# Nanobody variants against an archaeal FAD synthase

Target, FAD synthase from Archaea: MQTVMVAGTFDVLHKGHEFFLKEAKKHGTRLVVIVARDESVERFKGRKPLYSEQARVDALRKLGIADEAMLGHKGDIFEVIGEVKPDIICLGYDQRVGEEELAKELKRRNIPARVVRLPSHEPHIYKSSKLRPSSVP

Starting nanobody, numbered sequentially along the chain: QVQLVESGGGLVQAGGSLRLSCAASGFTVSDKAMYWYRQAPGKEREWVAAISSFVRRTEYADSVKGRFTISRDNAKNTVYLQMNSLKPEDTAVYYCYVTVGKKYWGQGTQVTVSA

Here is the predicted structure of the unmutated complex.
């Protein structure tokens, strides 16, 4: 049994979230999604999410990709990590958390989880149009 | 094949208690998060309670906190919803829900709370 954990706001579910969750699930046999509390989102992002934490977690449960979805703790993500005891923590391509910094803190806390950053869910951003010069002198 | 069968509903006076059962087959209840939902006439189906598969965590909608308790009996492969201090607004069809590759709902059990 390999438990994969992801965390995020998941405010309005879209195909990017579905891709991210499916990619994370490939890393183990059980995917647990941690939904950021409303207070945490407001503190971190400077504005309230569109949907409440309860609505956001319920939407993930009904989406049916993850094996479990639950609310995070209000203060310390390591509290929920200690509760879940994941084998692998997956980060999204654009999540600001540093892989090495998180891995170092996990080791300091004696949490034997690996950190993996997943590729972008936005294939249209990697289209050849992004690689072509749009203005050449 | 995954199946969920709810039972234990019925007519009860306000202030009374009922225990709902969700008998599961085709998977082991201790391996999956399990959920109770309810749907009152003319309303959307709403979440009521959750029990985790592998941590000691239960969660409840604000409207039922302190009155309802979700639990499981692994030997019977069954999840329960103990409902105490019932109110007329608890009247609904109660469903259990699980994801095992796909989304599965039971057929529901009617709970009617009379004033």

All structures and effects described here came from computational prediction and may not reflect real binding.

## A to G at position 33, T to V at position 99

The first variant trimmed the binder's A33 in CDR1, which had packed on target E68, to glycine. It also put valine in place of T99 in CDR3, which had rested on target loop residue G64. The predicted result was a gain, making this the incumbent.

G33 formed a backbone hydrogen bond to target E68, and V99 kept the G64 contact. Losing a methyl may have let the backbone approach E68, while valine offered threonine's shape without a hydroxyl to bury. Neither mutation could be credited alone.

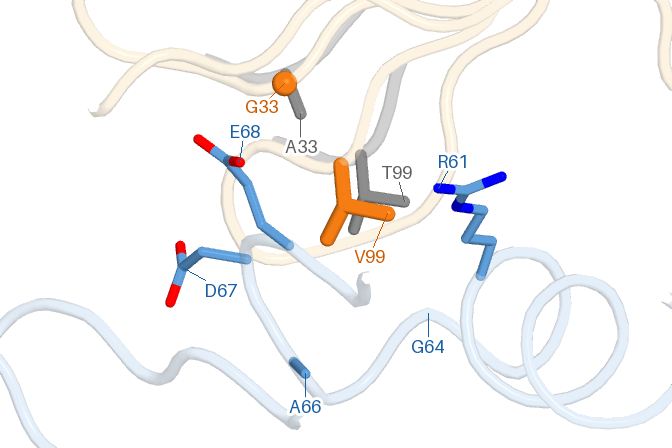
A to G at position 33 and T to V at position 99 near target R61, G64 and E68, with old side chains gray, new ones orange and target residues blue. In every panel, a dashed line is a polar contact in that particular model; the description keeps to bonds found in a majority of the models.

## R to K at position 57

Lysine replaced the binder's R57 in CDR2, which had formed a salt bridge with target E83 and a hydrogen bond to the L71 backbone. The modelled verdict was reduced binding, so the incumbent stayed.

K57 kept the hydrogen bond and packed on target M70, but the salt bridge disappeared. Farther away, binder Y37 lost target D58 and K62, although binder W47 picked up D58. Arginine's longer, forked side chain probably reached two partners where lysine managed only one.

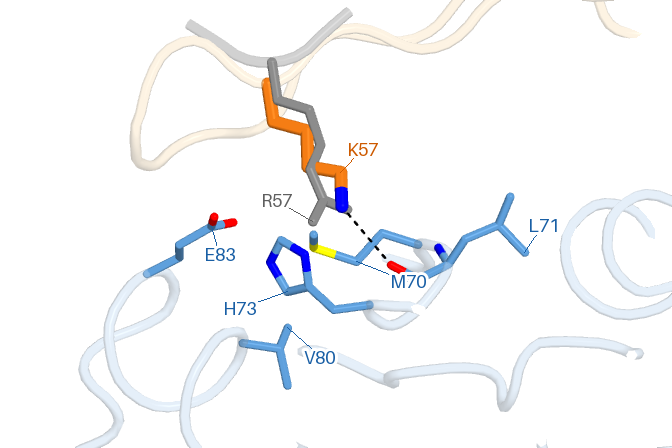
R to K at position 57, with target M70, L71 and E83.

## Y to L at position 35, S to T at position 53

Leucine replaced the binder's Y35 in CDR1, which had packed on target helix residue R61. Threonine replaced S53 in CDR2, which had hydrogen-bonded to target E68 through both side chain and backbone. Carrying these, the binder was expected to attach far less firmly, and both were dropped.

L35 still met target R61, and T53 kept the E68 bonds and added one to R30, yet binder G33 lost its bond to E68. Leucine may have covered arginine less well than a flat ring, or threonine's methyl may have nudged the neighboring loop.

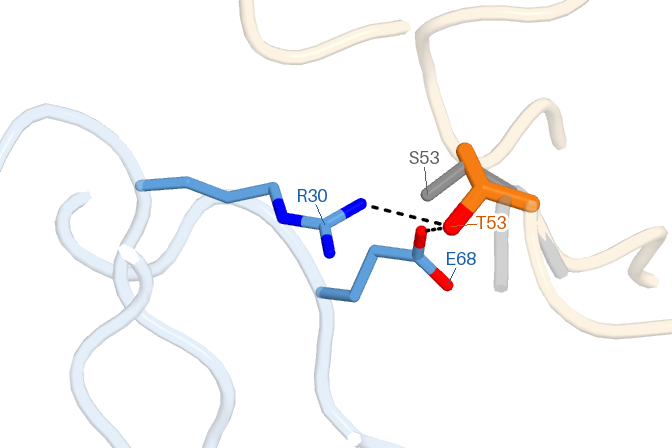
S to T at position 53, with target R30 and E68.

## V to W at position 99

Tryptophan replaced the binder's V99, which had sat against target G64. Predicted affinity was much lower than the incumbent's, so valine stayed.

W99 still packed on target G64 and hydrogen-bonded to its backbone, and binder W47 gained target D58. However, binder K32 lost its salt bridge to target D67, and binder F54 lost target M70 and V84. The bulky indole probably shifted the nanobody, buying a local bond at the expense of contacts elsewhere.

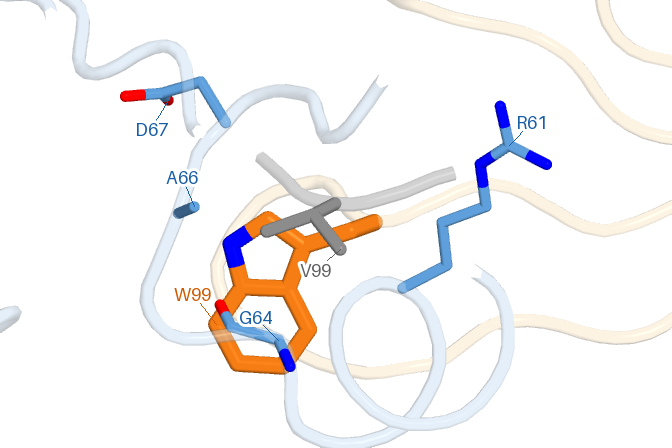
V to W at position 99, with target R61, G64, A66 and D67.

## Y to R at position 35

Arginine replaced the binder's Y35, the ring lying against target R61. In the model this sequence bound far more loosely, and it was discarded.

No reliable docking arrangement emerged, so there were no new contacts to interpret. A plausible reading was that the mutation removed an aromatic surface and put a positive charge beside the target's own arginine.

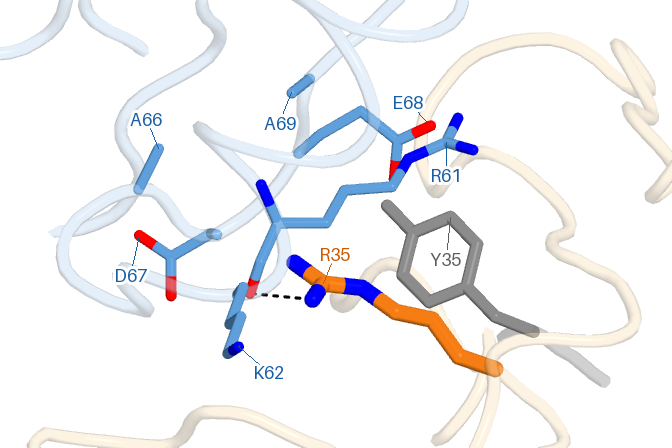
Y to R at position 35, with target R61, K62, D67 and E68.

## S to R at position 52, F to L at position 54

This CDR2 variant put arginine at the binder's S52, which had hydrogen-bonded to target E68, and leucine at F54, which had spread across target T3, R30, V32, E68, M70 and V84. The computation gave weaker binding, and the incumbent stood.

R52 traded target E68 for packing on M70 and a salt bridge with E83. L54 retained only target R30, and binder R57 lost its bond to the L71 backbone. The new salt bridge apparently could not repay these losses, though the mutations' separate effects were unknown.

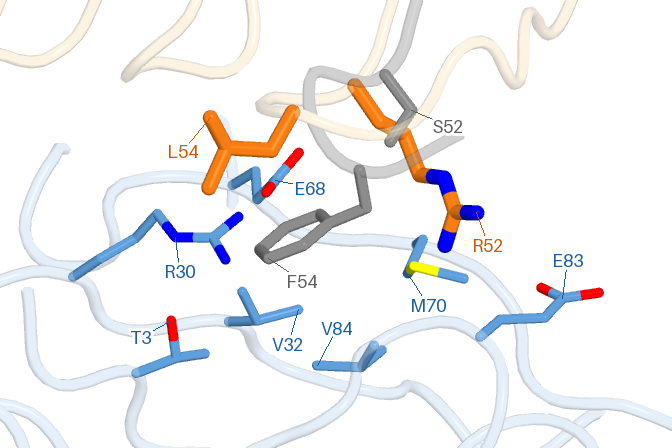
S to R at position 52 and F to L at position 54, with target R30, V32, E68, M70 and E83.

## F to S at position 54, V to T at position 99

Serine replaced the binder's F54, with its broad footprint on the target's strands, and V99, beside target G64, reverted to threonine. The prediction was a large loss, and neither was kept.

The model could not place this binder with confidence. Since the starting design had docked with T99, suspicion fell mainly on losing the phenyl ring, whose nonpolar surface serine could not supply. The pairing left that unproven.

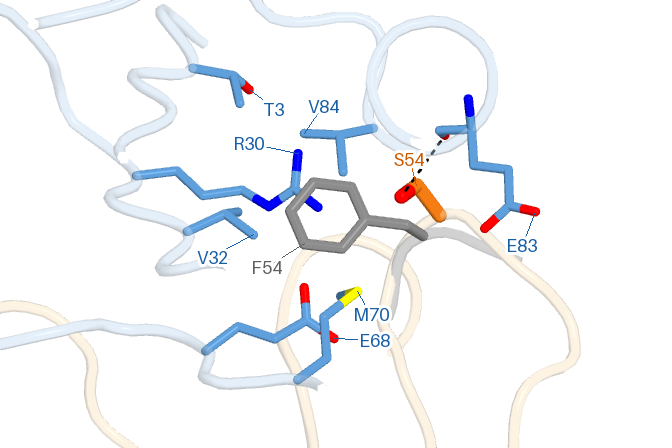
F to S at position 54, with target T3, R30, V32, E68, M70 and V84.

## S to D at position 52

Aspartate replaced the binder's S52, a hydrogen-bond partner of target E68. The computed verdict was sharply reduced binding, so serine remained.

The complex had no dependable geometry. Serine's hydroxyl can donate a hydrogen bond to glutamate, whereas a charged aspartate cannot and would likely repel it.

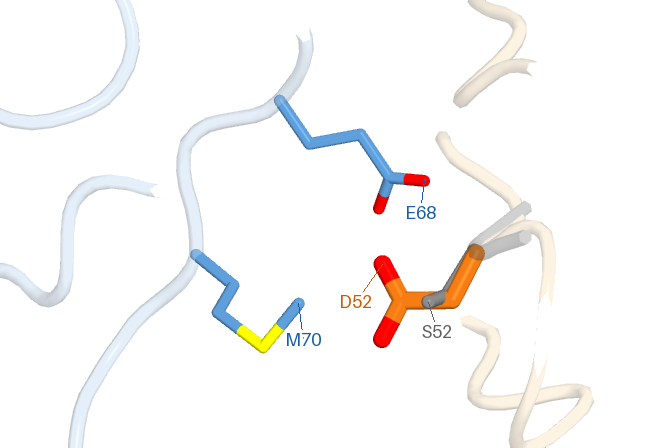
S to D at position 52, laid onto the incumbent's pose, with target E68 and M70.

## D to R at position 31

Arginine replaced the binder's D31 in CDR1, which had only grazed target R30. With this mutation the binder was expected to attach more firmly, and it became the incumbent.

R31 merely brushed target M1 and R30, and binder F54 lost target M70, so the contacts did not explain the gain. Reversing the charge may have suited the nearby acidic target residues D67 and E68 at longer range.

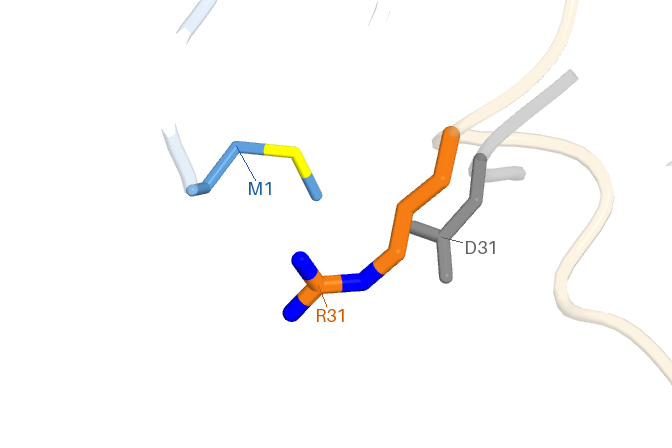
D to R at position 31, with target M1.

## G to A at position 33, V to G at position 55

The binder's G33, whose backbone had bonded to target E68, returned to alanine, while V55 in CDR2, which had packed on target E83, became glycine. Modelled affinity was about the same, and the incumbent was retained.

A33 packed on target E68 in place of the hydrogen bond, and G55 made no lasting contact. Binder A50 and V99 gained target M70 and D67, respectively, while binder K32 lost its salt bridge and F54 lost target V32. These exchanges may have cancelled out, suggesting that glycine and alanine both fit at position 33.

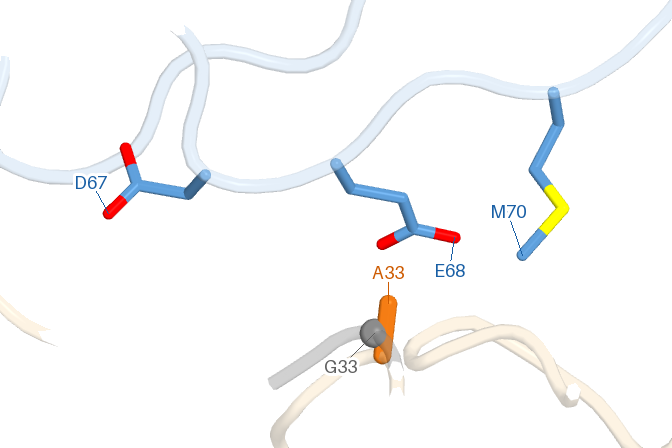
G to A at position 33, with target D67, E68 and M70.

## Y to N at position 35

Asparagine replaced the binder's Y35, which in this incumbent packed on target R61 and E68 and hydrogen-bonded to the A69 backbone. The sequence was predicted to bind much more loosely and was set aside.

N35 hardly reached target R61. Binder Y37 also lost its packing on target D58, and binder E59 its packing on target L71. Tyrosine seemed to span the gap between the target's helix and strand, which a short amide could not do.

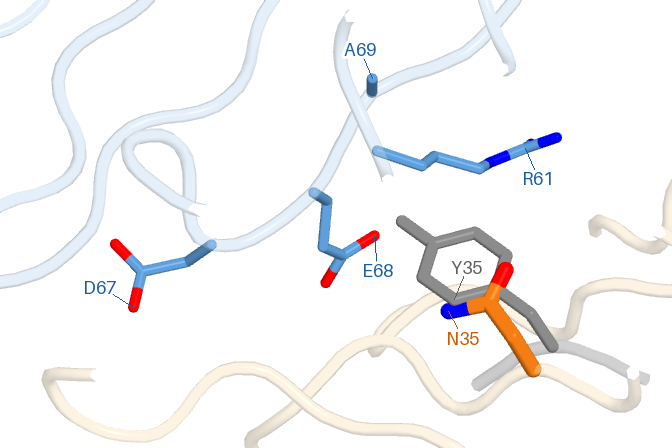
Y to N at position 35, with target R61, D67, E68 and A69.

## S to D at position 53, E to G at position 59

Aspartate replaced the binder's S53, which had hydrogen-bonded to target R30 and E68. Glycine replaced E59 in CDR2, which had formed a salt bridge with target R61, packed on M70 and L71, and bonded to the L71 backbone. Computed binding was far weaker, and the pair was rejected.

No trustworthy pose was found. Aspartate again placed an acid near target E68, while glycine removed a well-connected side chain. Either could have been responsible.

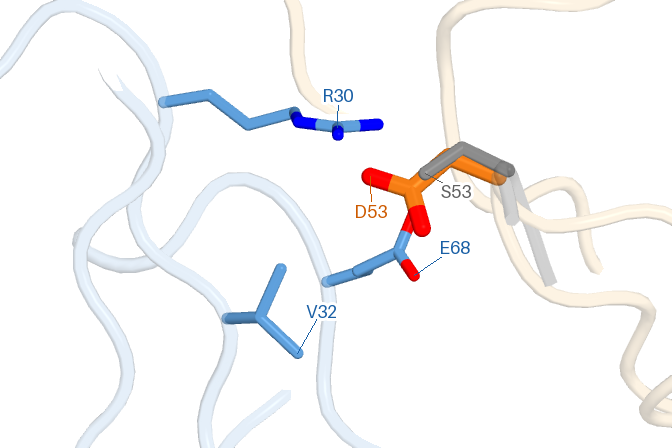
S to D at position 53, laid onto the incumbent's pose, with target R30, V32 and E68.

## G to N at position 33, K to N at position 103

Asparagine replaced both the binder's G33, backbone-bonded to target E68, and K103 in CDR3, which had bonded to the target's K62 backbone and packed on G64. The model indicated a heavy loss, leaving the incumbent in place.

The binder's placement became uncertain. Asparagine may have been too large for position 33, too short at position 103 to reach the end of the target helix, or both.

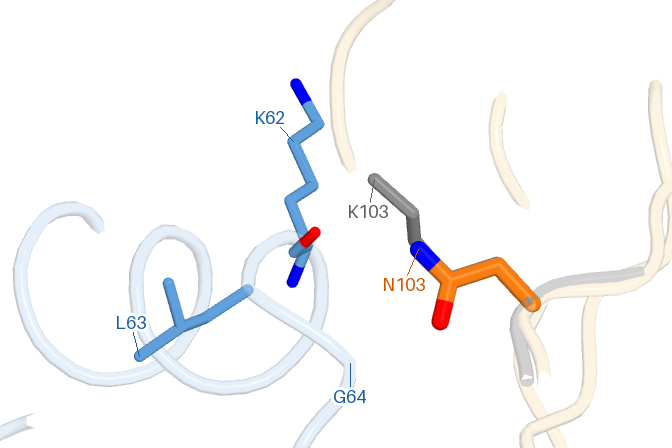
K to N at position 103, laid onto the incumbent's pose, with target K62, L63 and G64.

## S to Y at position 53, V to T at position 99

Tyrosine replaced the binder's S53, partner of target R30 and E68, and threonine replaced V99 beside target G64. The predicted verdict was greatly reduced binding, so neither was carried forward.

Y53 kept only the backbone bond to target E68, while T99 still packed on G64. Binder S52 gained a bond to target E68 and binder V55 reached target M70, but binder F54 lost target V84. Losing serine's closely placed hydroxyl was a plausible cost, though threonine may have contributed.

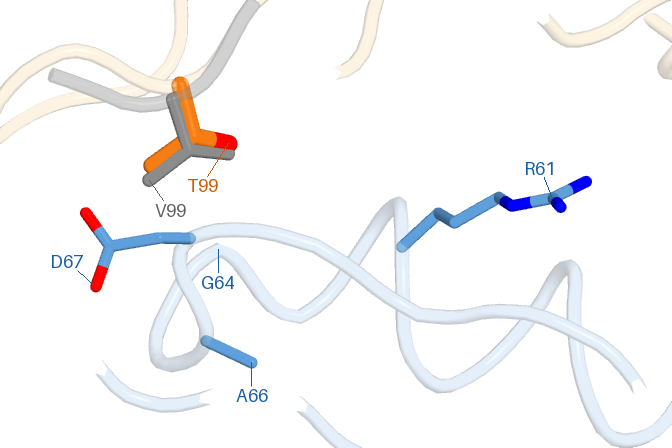
V to T at position 99, with target R61, G64, A66 and D67.

## G to L at position 33, V to M at position 55

Leucine replaced the binder's G33, next to target E68, and methionine replaced V55, which had leaned on target E83. So changed, the binder was expected to hold far less firmly, and the incumbent stayed.

The prediction yielded no convincing complex. Leucine probably crowded a spot where the binder's backbone lay close to the target, although methionine's part could not be separated.

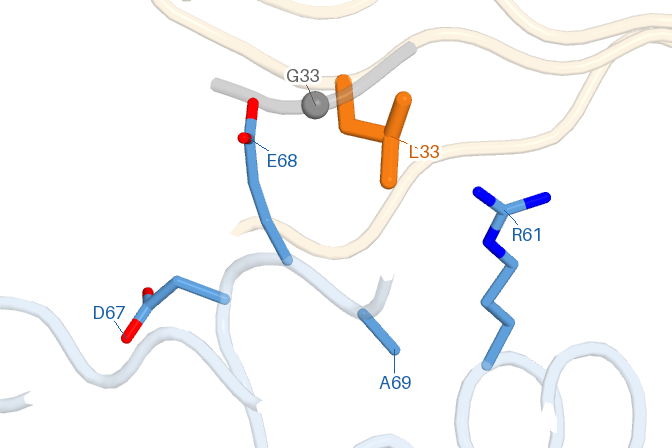
G to L at position 33, with target R61, D67, E68 and A69.

## G to Y at position 33, V to R at position 55

The same binder residues, G33 by target E68 and V55 by target E83, became tyrosine and arginine. Computed affinity fell far below the incumbent's, and both were discarded.

Arginine might in principle have paired with target E83, but no credible pose showed it. All three variants with something larger than alanine at position 33 had fared badly, suggesting a size limit, though each carried a second mutation.

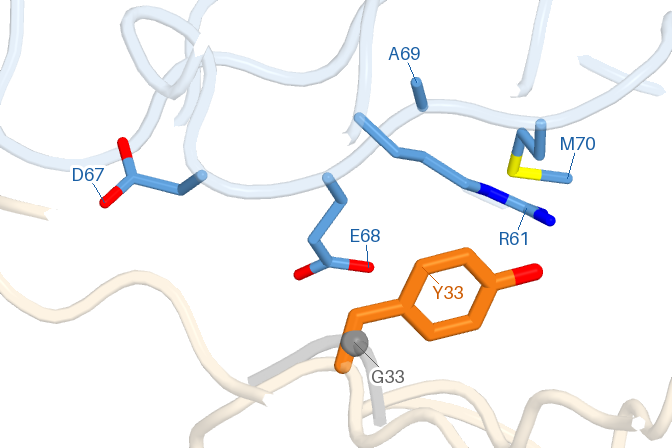
G to Y at position 33, with target R61, E68, A69 and M70.

## Y to D at position 35, I to Y at position 51

Aspartate replaced the binder's Y35, which had touched target R61, E68 and A69. Tyrosine replaced I51 in CDR2, which had no consistent target contact. This sequence bound much more loosely in the model and was not kept.

The docking was too uncertain to read. An acid near target R61 apparently did not rescue the loss of the ring, matching the other replacements at position 35. Position 51 usually faces a nanobody's core, so tyrosine there may also have disturbed CDR2.

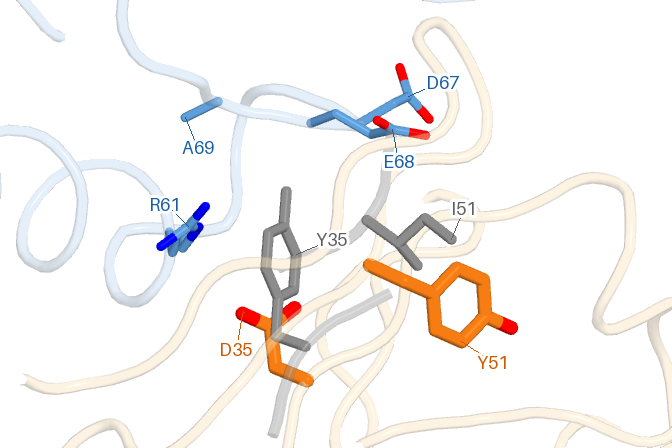
Y to D at position 35 and I to Y at position 51, with target R61, D67, E68 and A69.

## E to F at position 59, K to G at position 102

Phenylalanine replaced the binder's E59, which had engaged target R61, M70 and L71. Glycine replaced K102 in CDR3, which had no persistent contact. The computation gave tighter binding, and this variant became the incumbent.

F59 packed on target M70, giving up the salt bridge and the L71 contacts, while G102 stayed uninvolved. Binder S52 gained a bond to target E68, and binder F54 gained target L31 and D67 but lost V84. Binder Y35 lost its bond to target A69, and binder W47 its packing on target R61. An aromatic ring against methionine may have outweighed the salt bridge, but glycine could also have helped by relaxing CDR3.

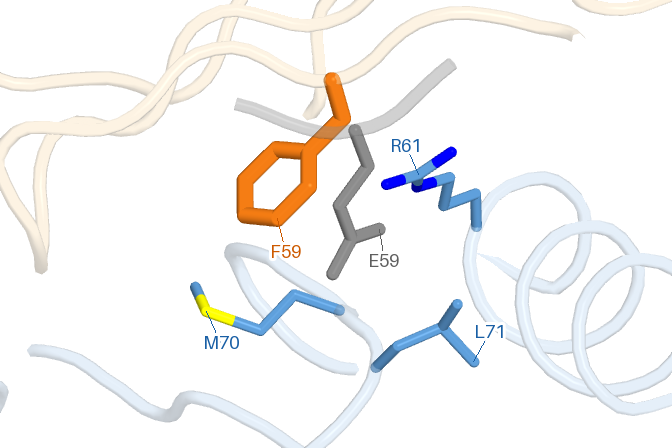
E to F at position 59, with target R61, M70 and L71.

## The best design and what the target favored

That last variant was the best overall, with a confidently modelled interface and predicted binding far better than the start. It carried the new binder residues R31, G33, F59, V99 and G102.

Final sequence: QVQLVESGGGLVQAGGSLRLSCAASGFTVSRKGMYWYRQAPGKEREWVAAISSFVRRTFYADSVKGRFTISRDNAKNTVYLQMNSLKPEDTAVYYCYVVVGGKYWGQGTQVTVSA

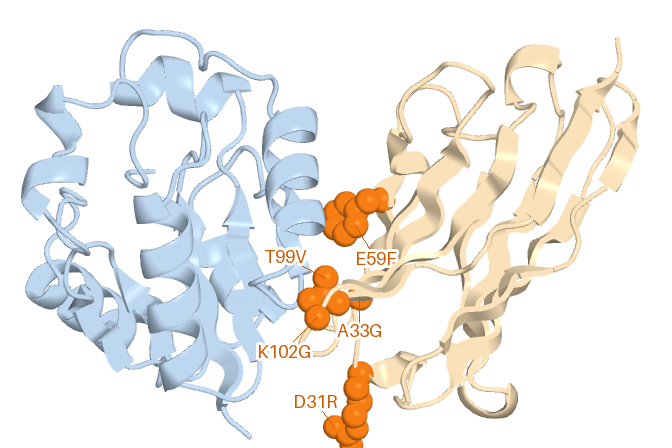
The whole final complex, with the target pale blue, the binder pale orange and side chains that differ from the start shown as orange spheres.

The predictions favored a binder spanning the target's strand around E68 and its helix around R61. Target E68 was best met by small binder residues: glycine or alanine at position 33 and serines at 52 and 53. Aromatic side chains supplied much of the packing, with binder Y35 on target R61, F54 across the target's strands and F59 on target M70.

Around these, the favored designs kept salt bridges from binder K32 to target D67 and from binder R57 to target E83. Binder V99 and K103 met target G64, while the unmutated Y37, W47 and Y97 lined the target helix. Arginine was preferred to aspartate at binder position 31, for reasons the contacts left open.

The predictions argued against replacing binder Y35, shortening R57 to lysine, putting tryptophan at position 99 or placing an acid at 52. On evidence from paired mutations only, they also disfavored shrinking F54, changing S53 and going larger than alanine at position 33.